The target is a bacterial ferritin, with the sequence MAVAKQKATLDQKAAELFAENINMMVPYYLMASYAYYKQDDPIFSDDFFDAMAKTMLERWDDIEHMHKVYISKNDLQAGTFLGGYPTRVEGALRSLRSGRSKRT

The starting minibinder has the sequence MEEEFKKLVEKIEKEKNPILAKMIAIIAIEIYEERLELFKKNAEKLGFSKEDAEEVERSYKIRIAKLYKLRRWLTLRIKELEEKLKLNN

Here is the predicted structure of the unmutated complex.
Amino acid sequence: MAVAKQKATLDQKAAELFAENINMMVPYYLMASYAYYKQDDPIFSDDFFDAMAKTMLERWDDIEHMHKVYISKNDLQAGTFLGGYPTRVEGALRSLRSGRSKRT
Amino acid sequence: MEEEFKKLVEKIEKEKNPILAKMIAIIAIEIYEERLELFKKNAEKLGFSKEDAEEVERSYKIRIAKLYKLRRWLTLRIKELEEKLKLNN
């Protein structure tokens, strides 16, 4: 008998959230991009972050969010940094990290 | 892509000191981001078409993305060395 103990990660929790509501990819991508490029301290694995960009490109027309304007298809295609971030992204990122760290 | 950029990437990849290599990558990111912003400012003045300007910008962003991946790789390498030192105390 093989017992696999799978630890829930932010990658897994986010994937479940996106499966239920693809629009949430926008705020999470903004936080992930800020963490990776501005802080050099990513919240997702590199493979998951790259997969998010690909999915967002493939399903771009399905995604609706007030902050979608911060993400361009060119940036997603290039797999690169964004031109700017909404003012609340840093605070949202701090909240995400505090809750995740404390609950594990 | 530029021969200068290829040589820069090789320099960062071959540097034995990961802290120095990361410093070089950070400086390179700053230089290339400045070049991109200067291009964006001048493209409108020089009459570049939207399509041509976007293509040049994409080329710059791809190079900058590679530098960010190098910075990330070096950060992980430094953290691994730091963790080894803590475990061996």

All structures and binding outcomes described here are computed predictions, not experimental measurements.

The first design carries E33K in the binder's second helix, where Glu33 only grazes the target's Phe81. The binder bearing E33K is predicted to engage the target far more tightly than the starting design does, and it becomes the baseline. Lys33 lies lightly against the target's Leu82. The binder's Lys61 and Ile64 now pack on Leu82 too, and Lys61 gains a hydrogen bond to the target's Asn74, while some contacts with Thr80 and Phe81 are lost. The benefit may come from this rearrangement around the target loop, since Lys33 itself touches so little.

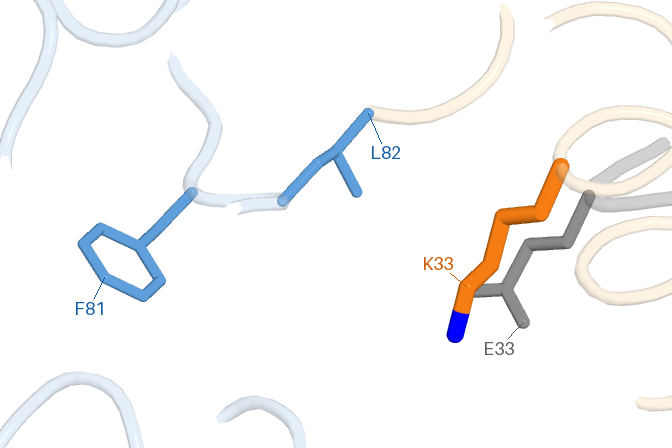
E33K beside the target's Phe81 and Leu82, with the old side chain in gray, the new one in orange and target residues in blue. The close-ups each come from a single predicted structure, whose polar contacts are dashed; the text goes by what most predictions agree on, which may be fewer bonds.

The next design combines K22T/K69R/R71Q. The binder's Lys22, in the second helix, forms a salt bridge with the target's Asp40, and Lys69, in the third, forms one with Asp50. Arg71 also pairs with Asp40 and hydrogen-bonds to the backbone of the target's Tyr36 and Tyr37. This variant is expected to bind much more weakly than the baseline. It cannot be placed reliably on the target. Removing positive charge around Asp40 is a plausible cause, though the mutations cannot be judged separately here.

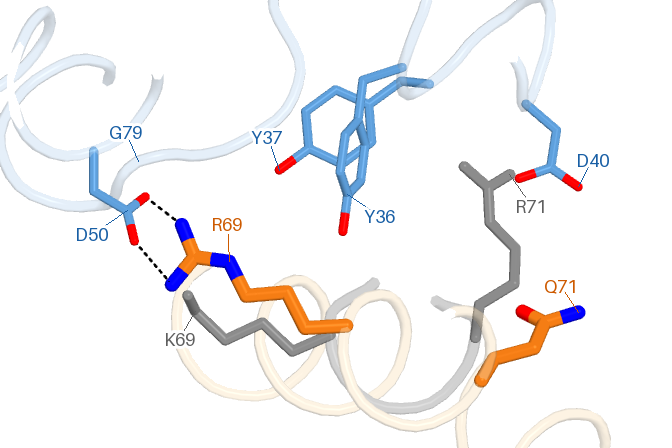
R71Q and K69R, shown with the target's Tyr36, Tyr37, Asp40 and Asp50.

K61N/A65T/R72K alters the binder's third helix. Lys61 bonds to the target's Asn74 and Asp75 and packs on Thr80 and Leu82, Ala65 skims Ala78 through Thr80, and Arg72 rests on Tyr36 and Pro42 while pairing with Asp46. Following these mutations, the target is expected to be bound far worse than by the baseline. The binding geometry becomes uncertain. A short, neutral asparagine cannot replace the salt bridge to Asp75, but either of the other mutations could also contribute.

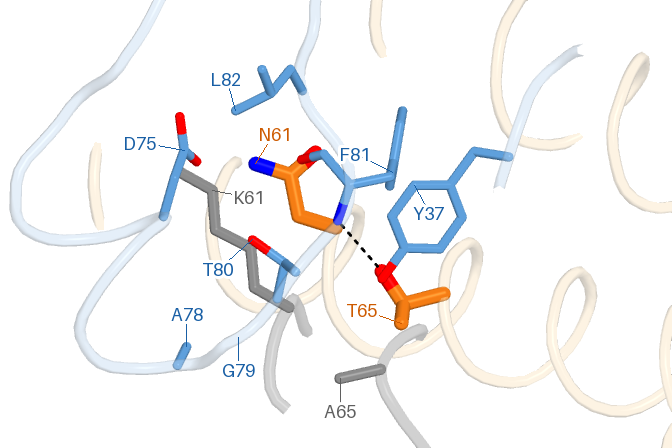
K61N and A65T, shown with the target's Asp75 and the stretch from Ala78 to Leu82.

K61R changes only the binder lysine that reaches the target's Asn74, Asp75, Thr80 and Leu82. The binder bearing K61R is modelled to engage the target more tightly than the baseline does, and the mutation is kept. Arg61 retains the salt bridge to Asp75, hydrogen-bonds to Thr80 and packs on Asn74, Ala78 and Leu82. The binder's Ile64 gains packing on Thr80, while Ile62 loosens from Ala78. Arginine's longer reach and broad guanidinium group probably help it span the acid and the neighboring loop.

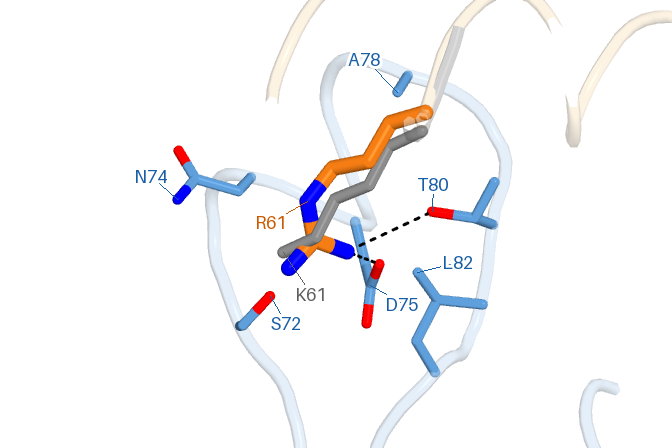
K61R among the target's Asn74, Asp75, Ala78, Thr80 and Leu82.

R71W puts a large aromatic side chain in place of the binder arginine that joins the target's Asp40 to the backbone of Tyr36 and Tyr37. The R71W variant is predicted to show much weaker binding than the baseline. No dependable model of the complex emerges. Tryptophan is uncharged and rigid, so it is unlikely to satisfy a carboxylate and backbone carbonyls together.

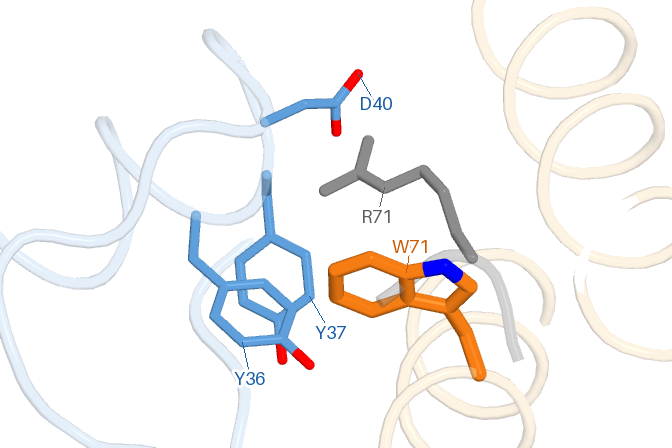
R71W beside the target's Tyr36, Tyr37 and Asp40.

K33M removes the charge from the binder's Lys33, which by now packs on the target's Leu82. After this mutation, the target is predicted to be bound far worse than by the baseline. Met33 packs on Phe81 instead, as does the binder's Ile64, which leaves Thr80. Arg61 gains a hydrogen bond to the Phe81 backbone but loses its packing on Asn74 and Leu82. Methionine is similar to lysine in length, so the charged tip may be what favors the arrangement around Leu82.

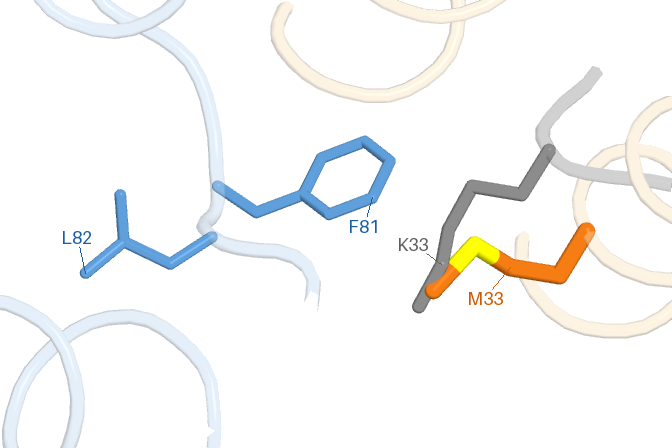
K33M beside the target's Phe81 and Leu82.

R71E reverses the charge of the binder residue that pairs with the target's Asp40 and bonds to the Tyr36 and Tyr37 backbone. The binder bearing R71E is computed to engage the target far less tightly than the baseline does. Its position on the target is unresolved. Glutamate would be expected to repel Asp40, and its carboxylate cannot donate hydrogen bonds to the backbone carbonyls.

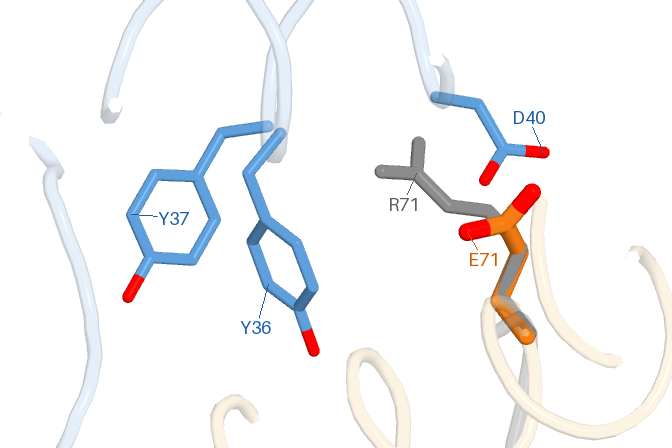
R71E laid onto the baseline's pose, with the target's Tyr36, Tyr37 and Asp40.

In E15I/R58Y/I62K, the mutated binder residues start with little role at the interface. Glu15, in a loop, and Arg58, in the third helix, make no lasting contact, and Ile62 only brushes the target's Ala78. This variant is predicted to bind more strongly than the baseline, and all three mutations are carried forward. Tyr58 packs on the target's Gln77 and Ala78, Lys62 packs on Ala78, and Ile15 stays clear of the target. Better coverage of this end of the target helix is a likely reason, though no single mutation can be credited.

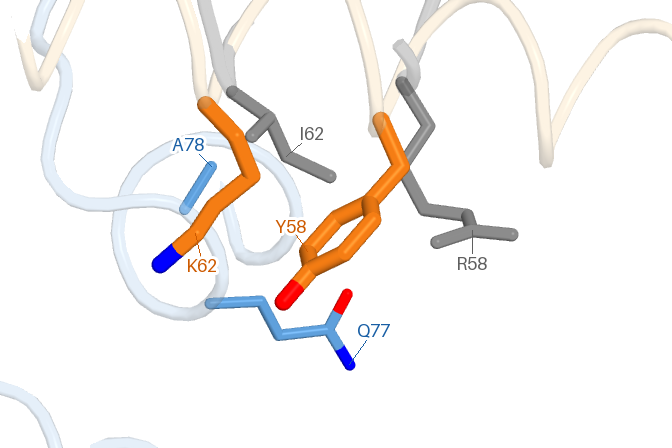
R58Y and I62K beside the target's Gln77 and Ala78.

R71S places a small polar residue where the binder's Arg71 reaches the target's Asp40 and the Tyr36 and Tyr37 backbone. Following R71S, the target is expected to be bound far worse than by the baseline. Ser71 scarcely meets Asp40, and a new hydrogen bond from the binder's Glu57 to the target's Asn74 does not compensate. Serine can donate a hydrogen bond, but it is uncharged and apparently too short for this site.

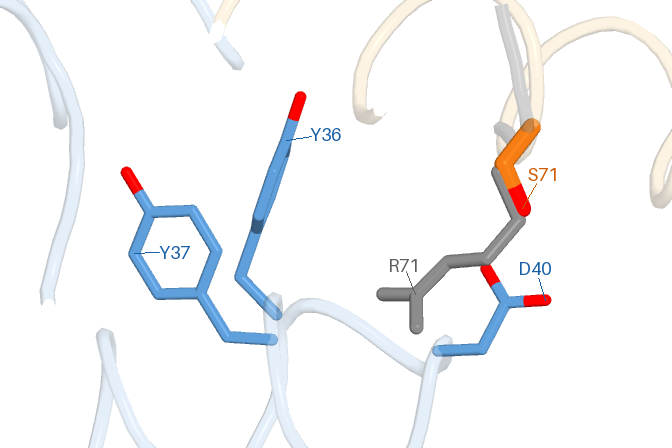
R71S beside the target's Tyr36, Tyr37 and Asp40.

R72E changes the neighboring binder arginine. In the present baseline, Arg72 packs on the target's Tyr36 and Pro42, and forms a salt bridge and a backbone hydrogen bond with Asp40. The binder bearing R72E is predicted to engage the target far less tightly than the baseline does. It settles into no trustworthy binding mode. The target presents Asp40, Asp41 and Asp46 in this region, so an added negative charge is probably repelled.

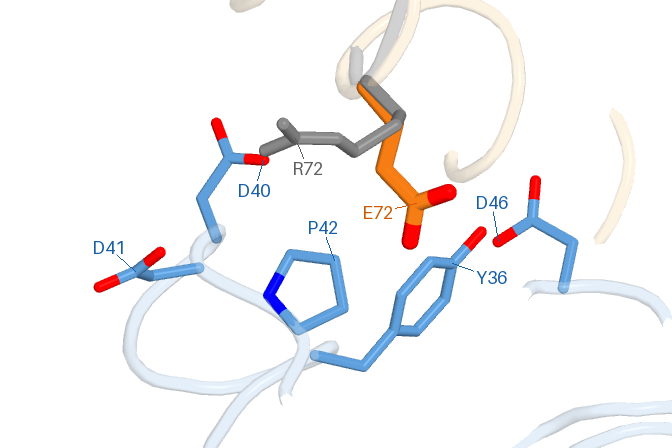
R72E laid onto the baseline's pose, with the target's Tyr36, Asp40, Asp41, Pro42 and Asp46.

Y68F removes the hydroxyl from the binder's Tyr68, which packs on the target's Tyr37 from the third helix. The Y68F variant is expected to show binding on par with the baseline, so Tyr68 stays. Phe68 packs on both Tyr36 and Tyr37. The ring appears to supply the useful contact, with little contribution from the hydroxyl.

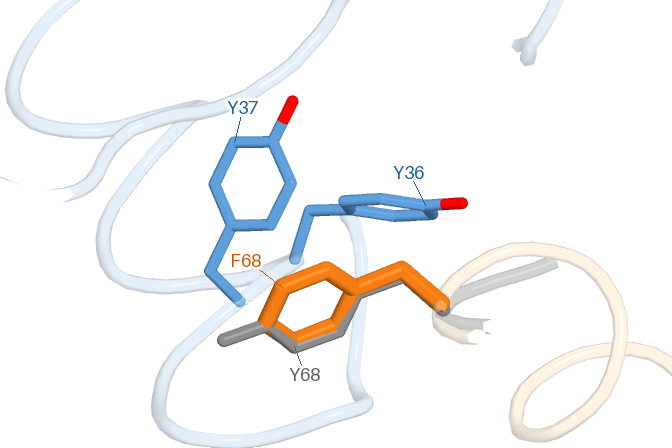
Y68F beside the target's Tyr36 and Tyr37.

K69S shortens the binder's Lys69, which no longer pairs with the target's Asp50 and only grazes Tyr36. Following K69S, the target is expected to be bound about as well as by the baseline, which is unchanged. Ser69 makes the same glancing contact. A side chain this peripheral can apparently lose both length and charge at little cost.

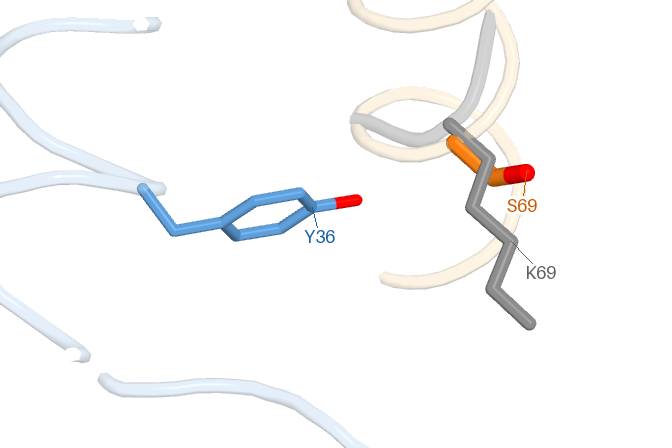
K69S beside the target's Tyr36.

K33E restores the starting residue in place of the binder's Lys33, which packs on the target's Leu82. The binder bearing K33E is modelled to engage the target far less tightly than the baseline does. Glu33 packs on Phe81, just as methionine does. Both the neutral and the acidic replacement thus fare poorly, suggesting a preference for positive charge. Lys33 forms no salt bridge with the target, however, so the contacts do not fully explain the effect.

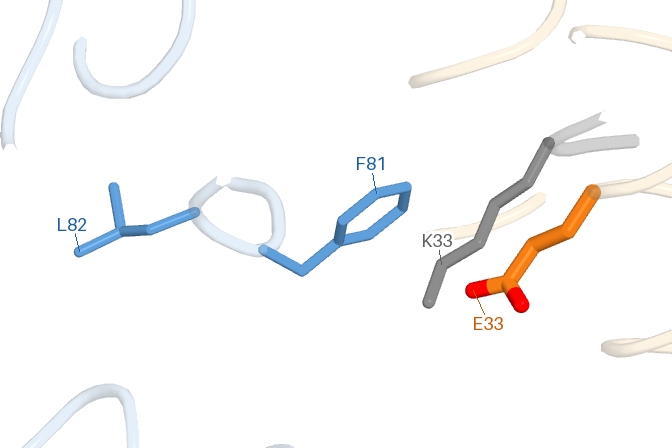
K33E beside the target's Phe81 and Leu82.

Y58F takes the hydroxyl from the binder's Tyr58, which lies on the target's Gln77 and Ala78. This variant is predicted to bind about as strongly as the baseline, and Tyr58 is retained. Phe58 packs on the same residues. As at position 68, the flat aromatic surface seems to matter more than the polar tip.

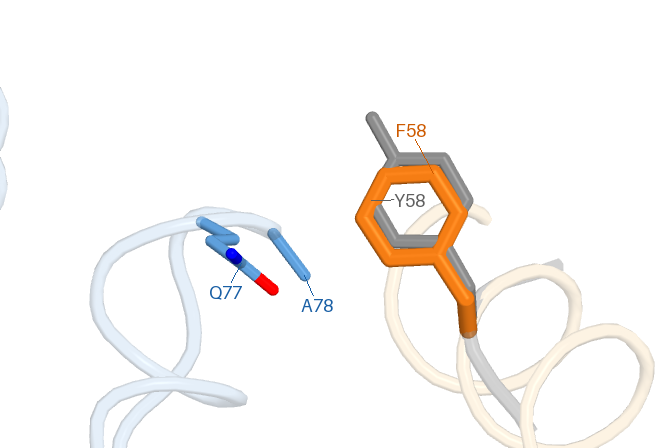
Y58F beside the target's Gln77 and Ala78.

R61E reverses the charge of the binder's Arg61, which pairs with the target's Asp75, hydrogen-bonds to Thr80 and packs on Asn74, Ala78 and Leu82. Following R61E, the target is predicted to be bound worse than by the baseline. Glu61 still packs on Leu82 but brings its negative charge close to Asp75. Farther along the helix, the binder's Arg72 switches from the target's Asp40 to Asp46. Exchanging a salt bridge for repulsion at position 61 probably accounts for the decline.

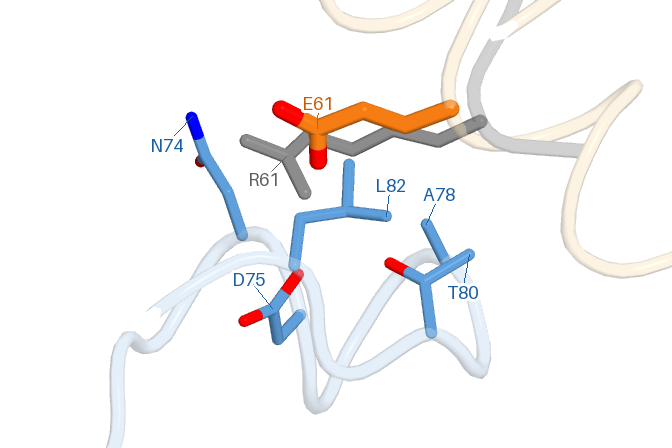
R61E among the target's Asn74, Asp75, Ala78, Thr80 and Leu82.

R71L substitutes a hydrophobic side chain for the binder arginine held by the target's Asp40 and the Tyr36 and Tyr37 backbone. The binder bearing R71L is expected to engage the target far less tightly than the baseline does. Leu71 makes no persistent contact with the target. The site's charged and polar oxygens evidently offer little to a purely hydrocarbon side chain.

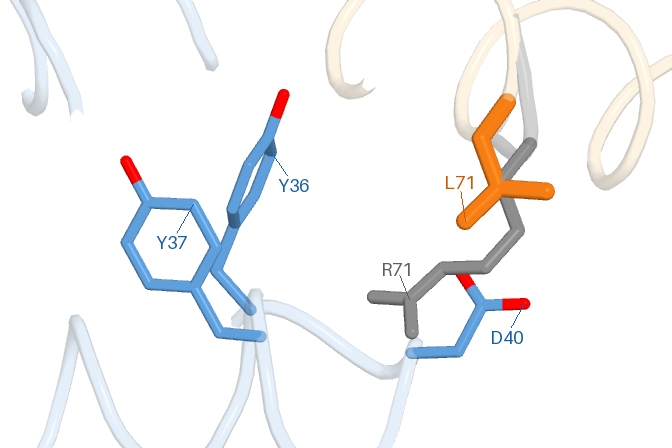
R71L beside the target's Tyr36, Tyr37 and Asp40.

Y58R/R61K/K62I returns three binder positions to their starting residues. Tyr58 covers the target's Gln77 and Ala78, Arg61 links Asp75 with Thr80, and Lys62 packs on Ala78. This variant is predicted to show weaker binding than the baseline. Arg58 makes only faint contacts, while Lys61 keeps the Asp75 salt bridge and hydrogen-bonds to Asn74 instead of Thr80. Ile62 still packs on Ala78, but the binder's Lys33, Ile64 and Ala65 lose their packing on Leu82, Thr80 and Gly79, respectively. The mutations together seem to loosen the fit along the target loop.

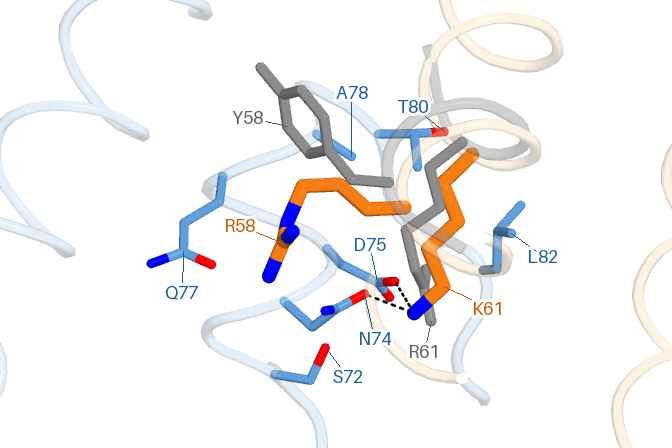
R61K and Y58R, shown with the target's Asn74, Asp75, Gln77, Ala78, Thr80 and Leu82.

R61V puts a short, branched residue where the binder's Arg61 bonds to the target's Asp75 and Thr80 and packs on Asn74, Ala78 and Leu82. Following R61V, the target is computed to be bound far worse than by the baseline. Val61 packs on Ala78 and Leu82 but makes neither polar bond, and the binder's Lys33, Lys62 and Ile64 also lose packing. Valine costs more than glutamate does, which suggests that side-chain length and shape matter here as well as charge.

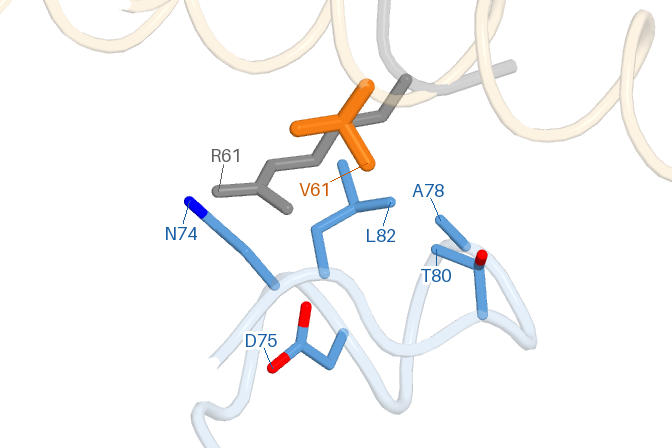
R61V among the target's Asn74, Asp75, Ala78, Thr80 and Leu82.

R71I replaces the binder's Arg71, with its bonds to the target's Asp40 and the Tyr36 and Tyr37 backbone, by isoleucine. The binder bearing R71I is predicted to engage the target far less tightly than the baseline does. Ile71 only brushes Asp40. Like the other replacements at this position, it lacks arginine's combination of reach, positive charge and hydrogen-bond donors, which is probably what the site requires.

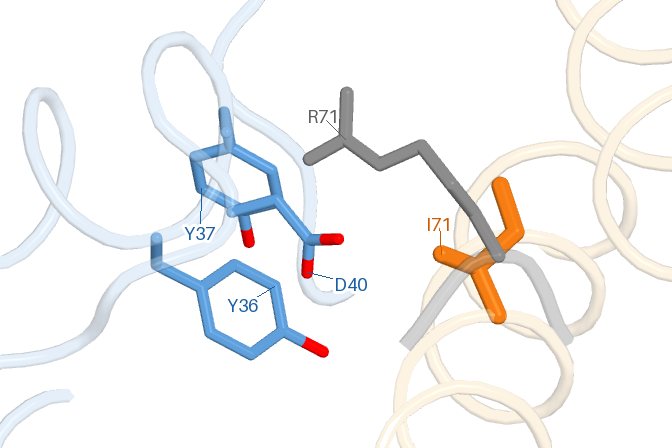
R71I beside the target's Tyr36, Tyr37 and Asp40.

The best design overall carries E15I/E33K/R58Y/K61R/I62K. It is predicted to bind far more strongly than the starting design, through a confidently modelled interface, and its sequence is MEEEFKKLVEKIEKIKNPILAKMIAIIAIEIYKERLELFKKNAEKLGFSKEDAEEVEYSYRKRIAKLYKLRRWLTLRIKELEEKLKLNN

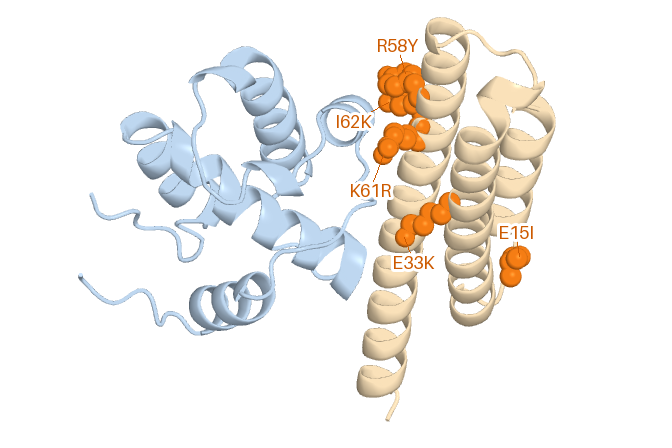
The final complex, with the target in pale blue, the binder in pale orange and the side chains that differ from the start as orange spheres.

The predictions favor a binder that grips two acidic sites on this target, mainly from its third helix. At the target's Asp40, they favor arginine at binder position 71, where it also bonds to the Tyr36 and Tyr37 backbone, and at position 72, where it packs on Tyr36 and Pro42. The binder's Lys22 and Thr75 add further bonds to Asp40. At the target's Asp75, they favor a long, positive side chain at position 61, with arginine ahead of lysine.

Around these anchors, the models favor lysine at binder position 33, against the target's Leu82, and accept either tyrosine or phenylalanine at positions 58 and 68, over Gln77 and Ala78 and over Tyr37, respectively. The binder's Lys62, Ile64 and Ala65 complete the packing from the target's Ala78 to Leu82, while position 69 tolerates serine. The predictions disfavor acidic residues at positions 33, 61, 71 and 72, hydrophobic substitutes at 33 and 61, and every tested replacement of Arg71.